Nanobody design against a Pseudomonadota hydrogenase maturation protease

Target, the hydrogenase maturation protease: MMAADGNTVLLGIGNVLWADEGFGPHVVARLQERGDLPPAVELVDGGTQGLYLLPLVQDAARMIVFDAVDFGRPPGEMVVLRDGAIPAFFGQRPLSLHQTGFTDVLAAAELTGRCPRAITLIGVQYANIETWGGGLSAAVAAAIDPAIEMSRRELQSWKEMPHA

Starting binder, a nanobody (VHH): EVQLVESGGGLVQPGRSLTLSCAASGFTFSRIIMGWYRQAPGKQRELVAAIEGSDTNYADSVKGRFTISRDNAKNSIYLQMNSLRPEDTALYYCALSNEERGPNIIIVTTYWGQGTQVTVSS

In silico complex, binder last:
């Protein structure tokens, strides 16, 4: 029940204390501040919890993940990856500790057969993840609202194709 | 090269109207989202309105007062701003996001204009 529209989760991962690694949590904070998400959408600051996020992933019907990533593009550019494209993309390159941790969580969820029916990663190319404090770089901070717009469009697309 | 040219900013009294325009050129993108963002002194840049096709999105603070529209033939967007308030004072930026779709990946690049100042004061 509610399973079709079930638990939709918007998850931010990363560390607010380390420059652009704070992107995911900052997107979540901005979404909390706006307060305009549908009631069925659960908003989660996942921080750097890694494998402790497994139950959340296993129980979500649909999920959007916000993260700072390195995909070899100018800072502030974004990548959108869906479903099987996520592990395929990250299997071809080194990941930060946080990205590696979430990739392991996704793999574990897949092995148990308990995965979201749809999962989308919205990643931003970071400029700096090595500075303690100071917040997001200008390029990454400028990507917060565009990332939220991408997530809104993704949520809307799921409403129009509820369970084919 | 991508160019975004904003116009229409200025100084106006509270309660008055302004129309901002943004012309985009220098690209052959097939999937674009355009929008207006604003930044007041001491605040972060925030969404005002965005448009793709017939899909529009507005910040709660401007709903009912501002209207975004697009002329696809000219690759231009407009922001009609009615019932302006002092808190609408900001530097308004035109933004264009391009989606490059590959087999299993979408790359999103956002381009920004230089901004046009809107000042609402008596």
């Amino acid at each position: 029940m509610m399973a079709a529209d079930g638990n939709t989760v918007l998850l931010g991962i990363g560390n607010v204390l380390w420059a652009d690694e704070g992107f995911g949590p900052h997107v979540v904070a901005r979404l909390q501040e706006r307060g305009d998400l549908p009631p069925a959408v659960e908003l989660v600051d996942g921080g750097t919890q890694g494998l402790y996020l497994l139950p959340l992933v296993q129980d979500a019907a649909r999920m959007i993940v916000f993260d700072a990533v390195d995909f070899g593009r100018p800072p502030g550019e974004m990548v959108v990856l869906r479903d099987g494209a996520i592990p395929a993309f990250f299997g071809q390159r080194p990941l930060s500790l946080h990205q590696t941790g979430f990739t392991d969580v996704l793999a574990a969820a897949e092995l148990t057969g308990r995965c979201p029916r749809a999962i989308t990663l919205i990643g931003v190319q970071y400029a700096n993840i090595e500075t303690w404090g100071g917040g997001l770089s200008a390029a990454v901070a400028a990507a917060i609202d565009p990332a939220i717009e991408m997530s809104r469009r993704e949520l809307q697309s799921w409403k129009e194709m509820p369970h084919a | 090269e991508v160019q975004l040219v904003e116009s229409g900013g200025g100084l106006v009294q509270p309660g008055r109207s302004l129309t901002l325009s943004c012309a985009a050129s220098g690209f052959t993108f097939s999937r674009i989202i355009m929008g207006w963002y604003r930044q007041a002194p001491g605040k972060q840049r925030e969404l005002v309105a965005a448009i793709e096709g017939s899909d529009t999105n507005y910040a709660d603070s401007v709903k009912g007062r501002f209207t975004i529209s697009r002329d696809n033939a000219k690759n231009s967007i407009y922001l009609q701003m009615n019932s302006l308030r002092p808190e609408d004072t900001a530097l308004y930026y035109c933004a264009l996001s391009n989606e490059e779709r590959g087999p299993n990946i979408i790359i999103v690049t956002t381009y920004w204009g230089q901004g046009t100042q809107v000042t609402v004061s008596s």

The site has two main parts. The target strand from E77 to R82 pairs with the binder's CDR3 through backbone hydrogen bonds. A target helix carrying D145, P146, E149, M150, R152 and R153 meets the framework and all three CDRs. Numbering is sequential along each chain and follows no antibody scheme. Every structure and binding verdict here comes from computation, and none from experiment.

1. I105E gives a large predicted loss. In CDR3, I105 rests against target V79, L81 and F89, and with glutamate there the binder cannot be placed reliably. A charge beside this hydrophobic patch is a plausible cost. The starting sequence remains the working design.

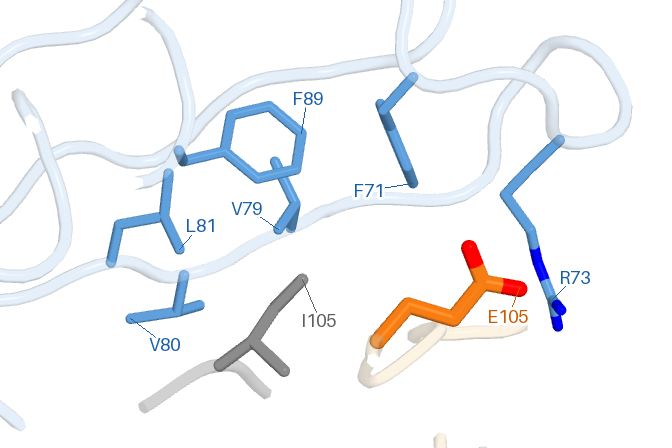
I105E overlaid on the earlier pose near target V79, L81 and F89, with the old side chain gray, the new one orange and target residues blue. Only one of the repeated predictions is pictured each time, with dashes for its possible hydrogen bonds; only those that persist from model to model count as bonds in the text.

2. N57Y with V108N is computed to be strongly unfavorable. N57 in CDR2 hydrogen-bonds to target E149 and touches R152, while V108 in CDR3 pairs with the backbone of target M78 and packs against M78 and M150. The variant has no dependable pose. Either added bulk at 57 or polarity at 108 could be responsible, and neither change is kept.

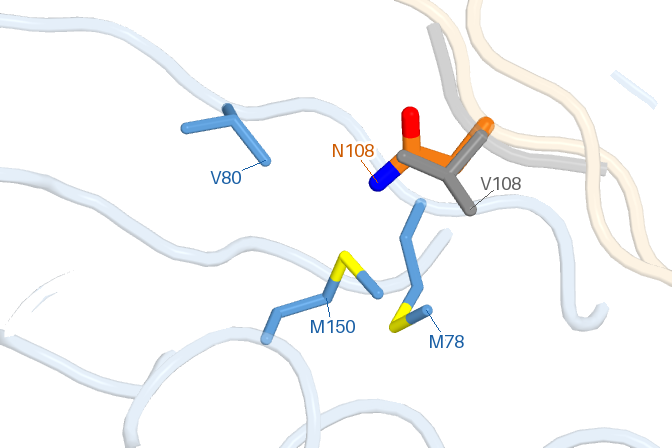
V108N overlaid on the earlier pose, with target M78, V80 and M150.

3. I106V brings a large predicted loss and is dropped. I106 in CDR3 holds target V80 through both a backbone hydrogen bond and side-chain packing. Valine is only one carbon shorter and could make the same hydrogen bond, yet the binder's placement becomes uncertain. The contacts do not explain so large an effect.

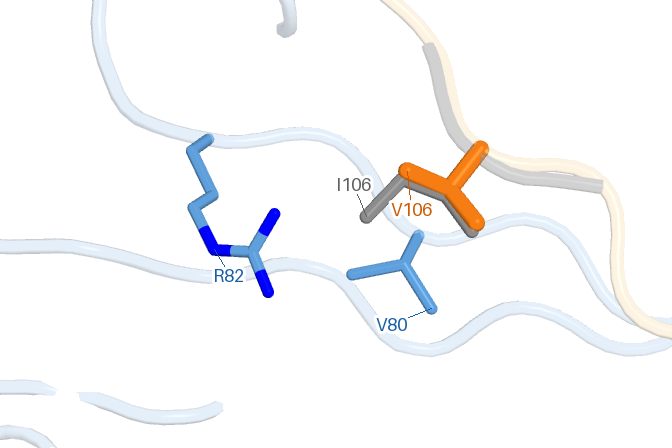
I106V beside target V80 and R82.

4. N57E with V108M is a predicted loss. No reliable pose shows what becomes of the contacts with target E149, R152, M78 and M150. Glutamate may reach too near the acidic E149, or methionine may fit poorly in valine's space, but this step cannot separate the two. The working design stays as it is.

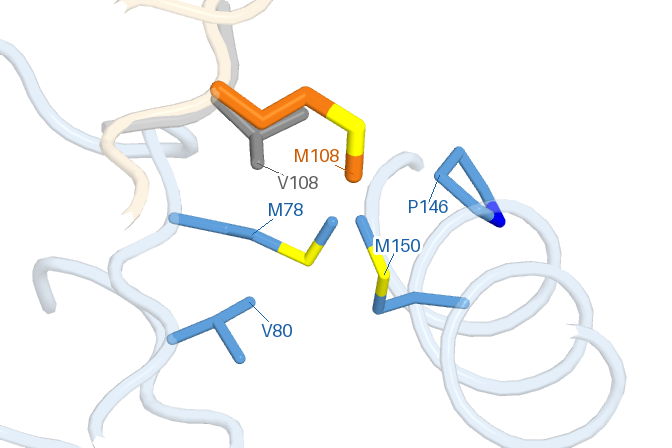
V108M among target M78, V80, P146 and M150.

5. I32T with N57D yields a large predicted gain. Position 32 in CDR1 makes no lasting target contact before or after. D57 trades the hydrogen bond to target E149 for a salt bridge with R152, although the like charge of E149 stays close. Binder A50 and E52 also gain packing on target E149 and R153, respectively. The salt bridge is a likely contributor, but an indirect effect of T32 remains possible. Both changes enter the working design.

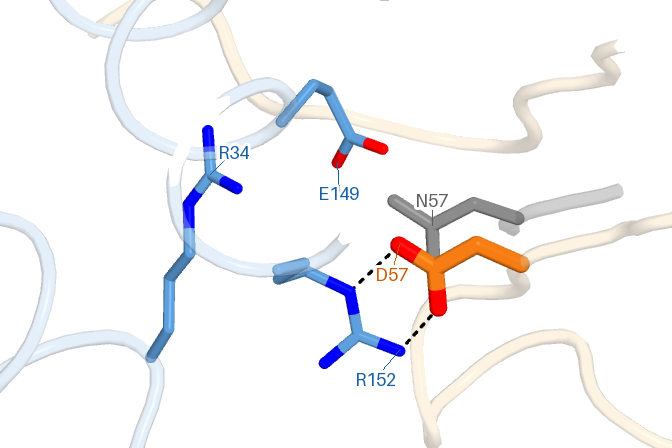
N57D with target R34, E149 and R152.

6. I33E with I105W is computed to be highly unfavorable. Beforehand, I33 in CDR1 lies against target M150 and R153, and I105 against target V79. The variant docks differently, with E33 grazing target Q92 and W105 lying on target M78 and M150. Either the new charge or the large ring may upset the original arrangement. Both are discarded.

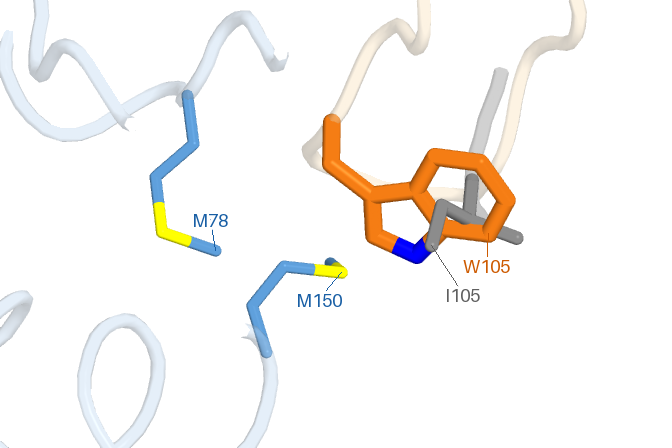
I105W near target M78 and M150, with the old binder overlaid on the new pose.

7. E100W produces a large predicted loss and is not kept. E100 in CDR3 forms a salt bridge with target loop residue R73. Tryptophan instead touches target F71, R73, E77 and M78 and hydrogen-bonds to E77. The pose shifts, however, and binder A50, E52 and D57 lose packing against the helix. The added local contacts apparently fail to repay the lost charge pair and the disturbance to CDR2.

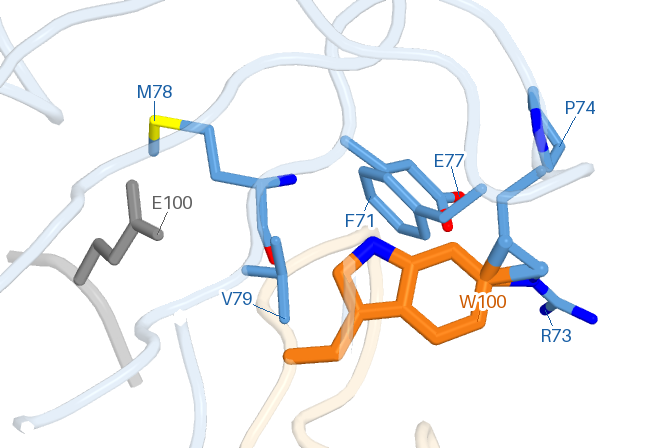
E100W near target F71, R73, E77 and M78, with the old binder overlaid on the new pose.

8. R31Q with D57N is computed to be unfavorable. Q31 in CDR1 removes a positive charge near target R153 and makes no stable contact of its own. N57 recovers the hydrogen bond to target E149 but gives up its salt bridge and packing with R152. Since T32 is still present, this suggests that D57 matters, though R31Q clouds the comparison. The working design keeps R31 and D57.

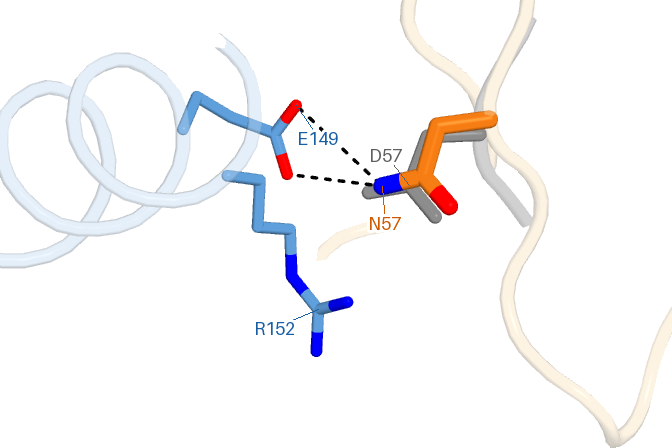
D57N beside target E149 and R152.

9. E52R with D57G leads to a large predicted loss. These CDR2 acids pair with target R153 and R152, respectively, and without them no trustworthy pose emerges. Arginine probably repels R153, while glycine offers R152 no side chain. Neither change carries forward.

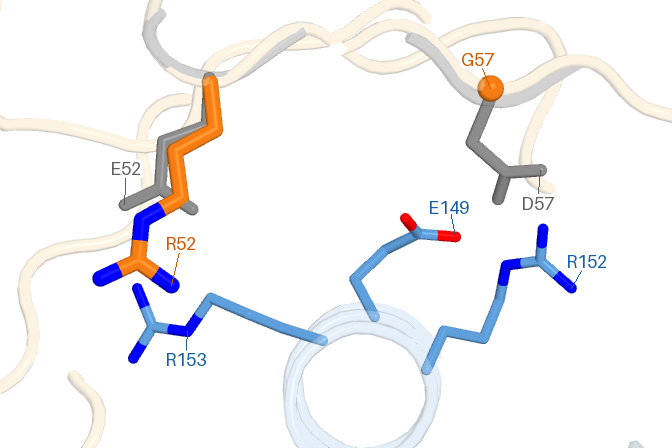
E52R and D57G overlaid on the earlier pose, with target E149, R152 and R153.

10. S97L with I105E is computed to be favorable. In CDR3, S97 only brushes target P146, whereas leucine packs against both P146 and M150. E105 retains the contact with target V79, and binder R31 no longer sits close to target R153. I105E alone is a large predicted loss in step 1, so its effect seems to depend on the rest of the binder. Firmer anchoring on the helix may make it tolerable, though neither change is isolated here. Both join the working design.

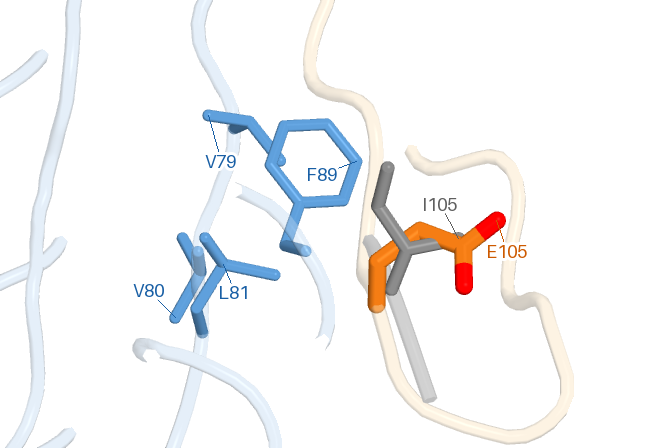
I105E with target V79, V80, L81 and F89.

11. E99Q with E100Q leaves predicted binding essentially unchanged. The CDR3 salt bridges to target R153 and R73 give way to glancing contacts with M150 and R73. Binder R45 gains a backbone hydrogen bond to target R30, and binder T110 meets target P146. Binder L47 loses packing on target D145, while D57 loses both a salt bridge to target R34 and a like-charge approach to D36. These shifts may cancel out. The working design retains both glutamates.

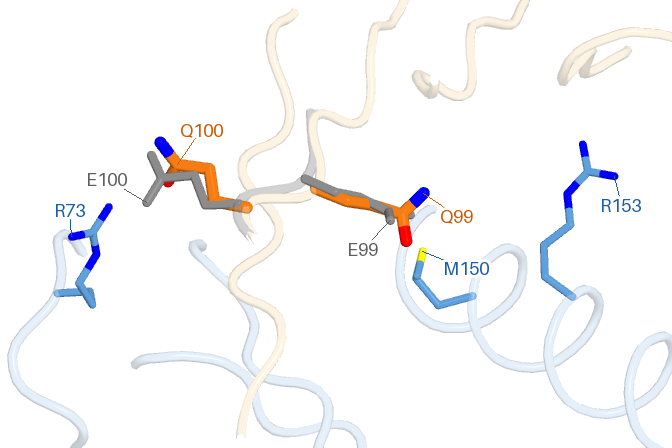
E99Q and E100Q with target R73, M150 and R153.

12. D57N with I106E results in a large predicted loss and is set aside. In the working design, D57 bridges target R34 and R152, and I106 pairs with the backbone of target V80. The variant cannot be positioned with confidence. Removing the CDR2 charge while adding one to the paired strand may weaken both halves of the interface.

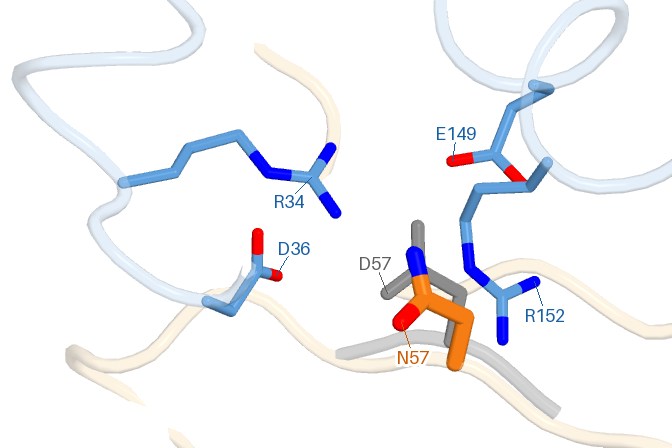
D57N overlaid on the earlier pose, with target R34, D36, E149 and R152.

13. E99D is a predicted gain. Both acids form a salt bridge with target R153, so the contacts do not account for the difference. The shorter aspartate may hold the same pairing with less flexibility to give up. D99 becomes part of the working design.

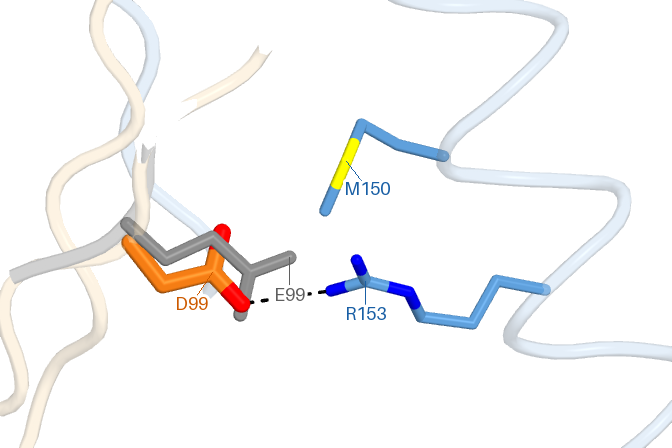
E99D beside target M150 and R153.

14. V108L is computed to be unfavorable. Leucine preserves the backbone hydrogen bond to target M78 and the packing on M78 and M150, and it also reaches V80. Lost contacts therefore offer no explanation. Valine's β-branched shape may suit the strand better, which would also fit the paired changes in steps 2 and 4. V108 stays.

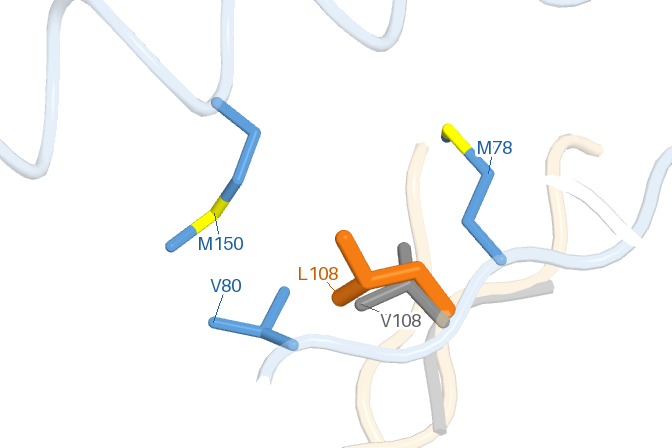
V108L among target M78, V80 and M150.

15. D99L with I107R gives a predicted loss. L99 replaces the salt bridge to target R153 with packing on M150 and R153. In CDR3, I107 covers target F71 and V79, whereas arginine lies against the similarly charged target R73. Binder I33, Y37 and L97 each lose a helix contact too. Either change could be costly, and both are dropped.

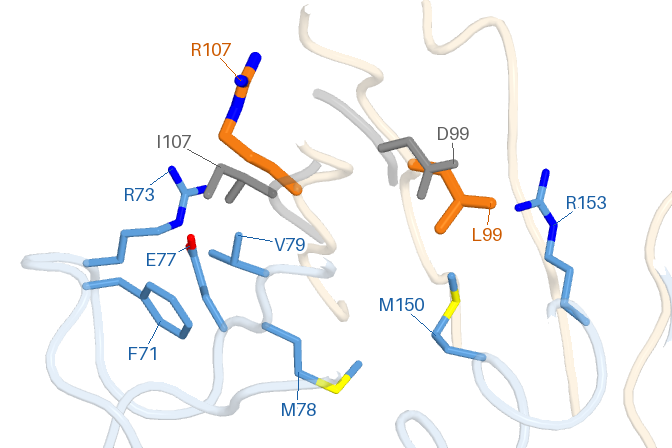
D99L and I107R with target F71, R73, V79, M150 and R153.

16. D57W is computed to be strongly unfavorable. Tryptophan touches target R34, D36 and R152 but cannot reproduce aspartate's salt bridges to the two arginines. Binder D55 also loses its bridge to R152, and packing on target E149 passes from binder A50 to L47. A compact acid appears to suit this spot better than a broad ring, and D57 stays.

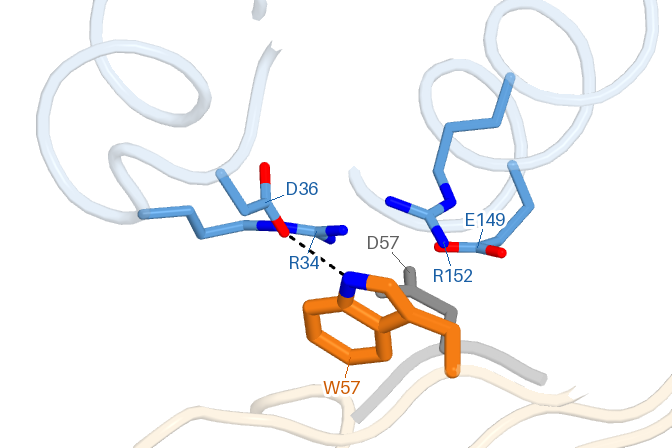
D57W with target R34, D36, E149 and R152.

The best design overall is the working design from step 13. It carries I32T, N57D, S97L, E99D and I105E, and shows a large predicted gain over the start, with a confidently modelled interface.

Final binder: EVQLVESGGGLVQPGRSLTLSCAASGFTFSRTIMGWYRQAPGKQRELVAAIEGSDTDYADSVKGRFTISRDNAKNSIYLQMNSLRPEDTALYYCALLNDERGPNEIIVTTYWGQGTQVTVSS

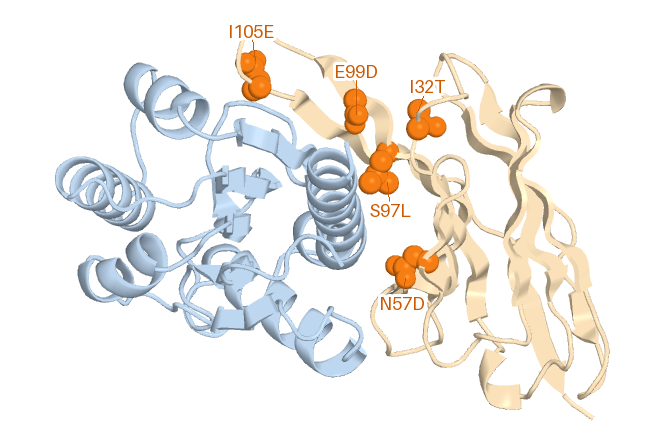
The whole final complex, with the target pale blue, the binder pale orange and side chains that differ from the start as orange spheres.

Along the target strand, the predictions favor hydrophobic, β-branched residues in CDR3. Binder I106 and V108 pair with the backbones of target V80 and M78, and binder I107 covers target F71 and V79. Even the conservative I106V and V108L are predicted losses. Glutamate at binder position 105 is accepted only alongside other changes.

Along the helix, the predictions favor acids facing the target's arginines: binder E52 and D99 at R153, D55 at R152, and D57 between R152 and nearby R34. Aspartate is preferred to glutamate at 99, although neutralizing E99 and E100 together makes little computed difference. Packing from binder I33, Y37, L47, A50 and L97 completes this face, with L97 on the nonpolar patch of target P146 and M150.

The predictions argue against tryptophan at binder positions 57 and 100. Less directly, because these come from paired changes, they also argue against arginine at 52 or 107 and acids at 33 or 106. They favor keeping the strand pairing and helix contacts together over adding local contacts with a larger side chain.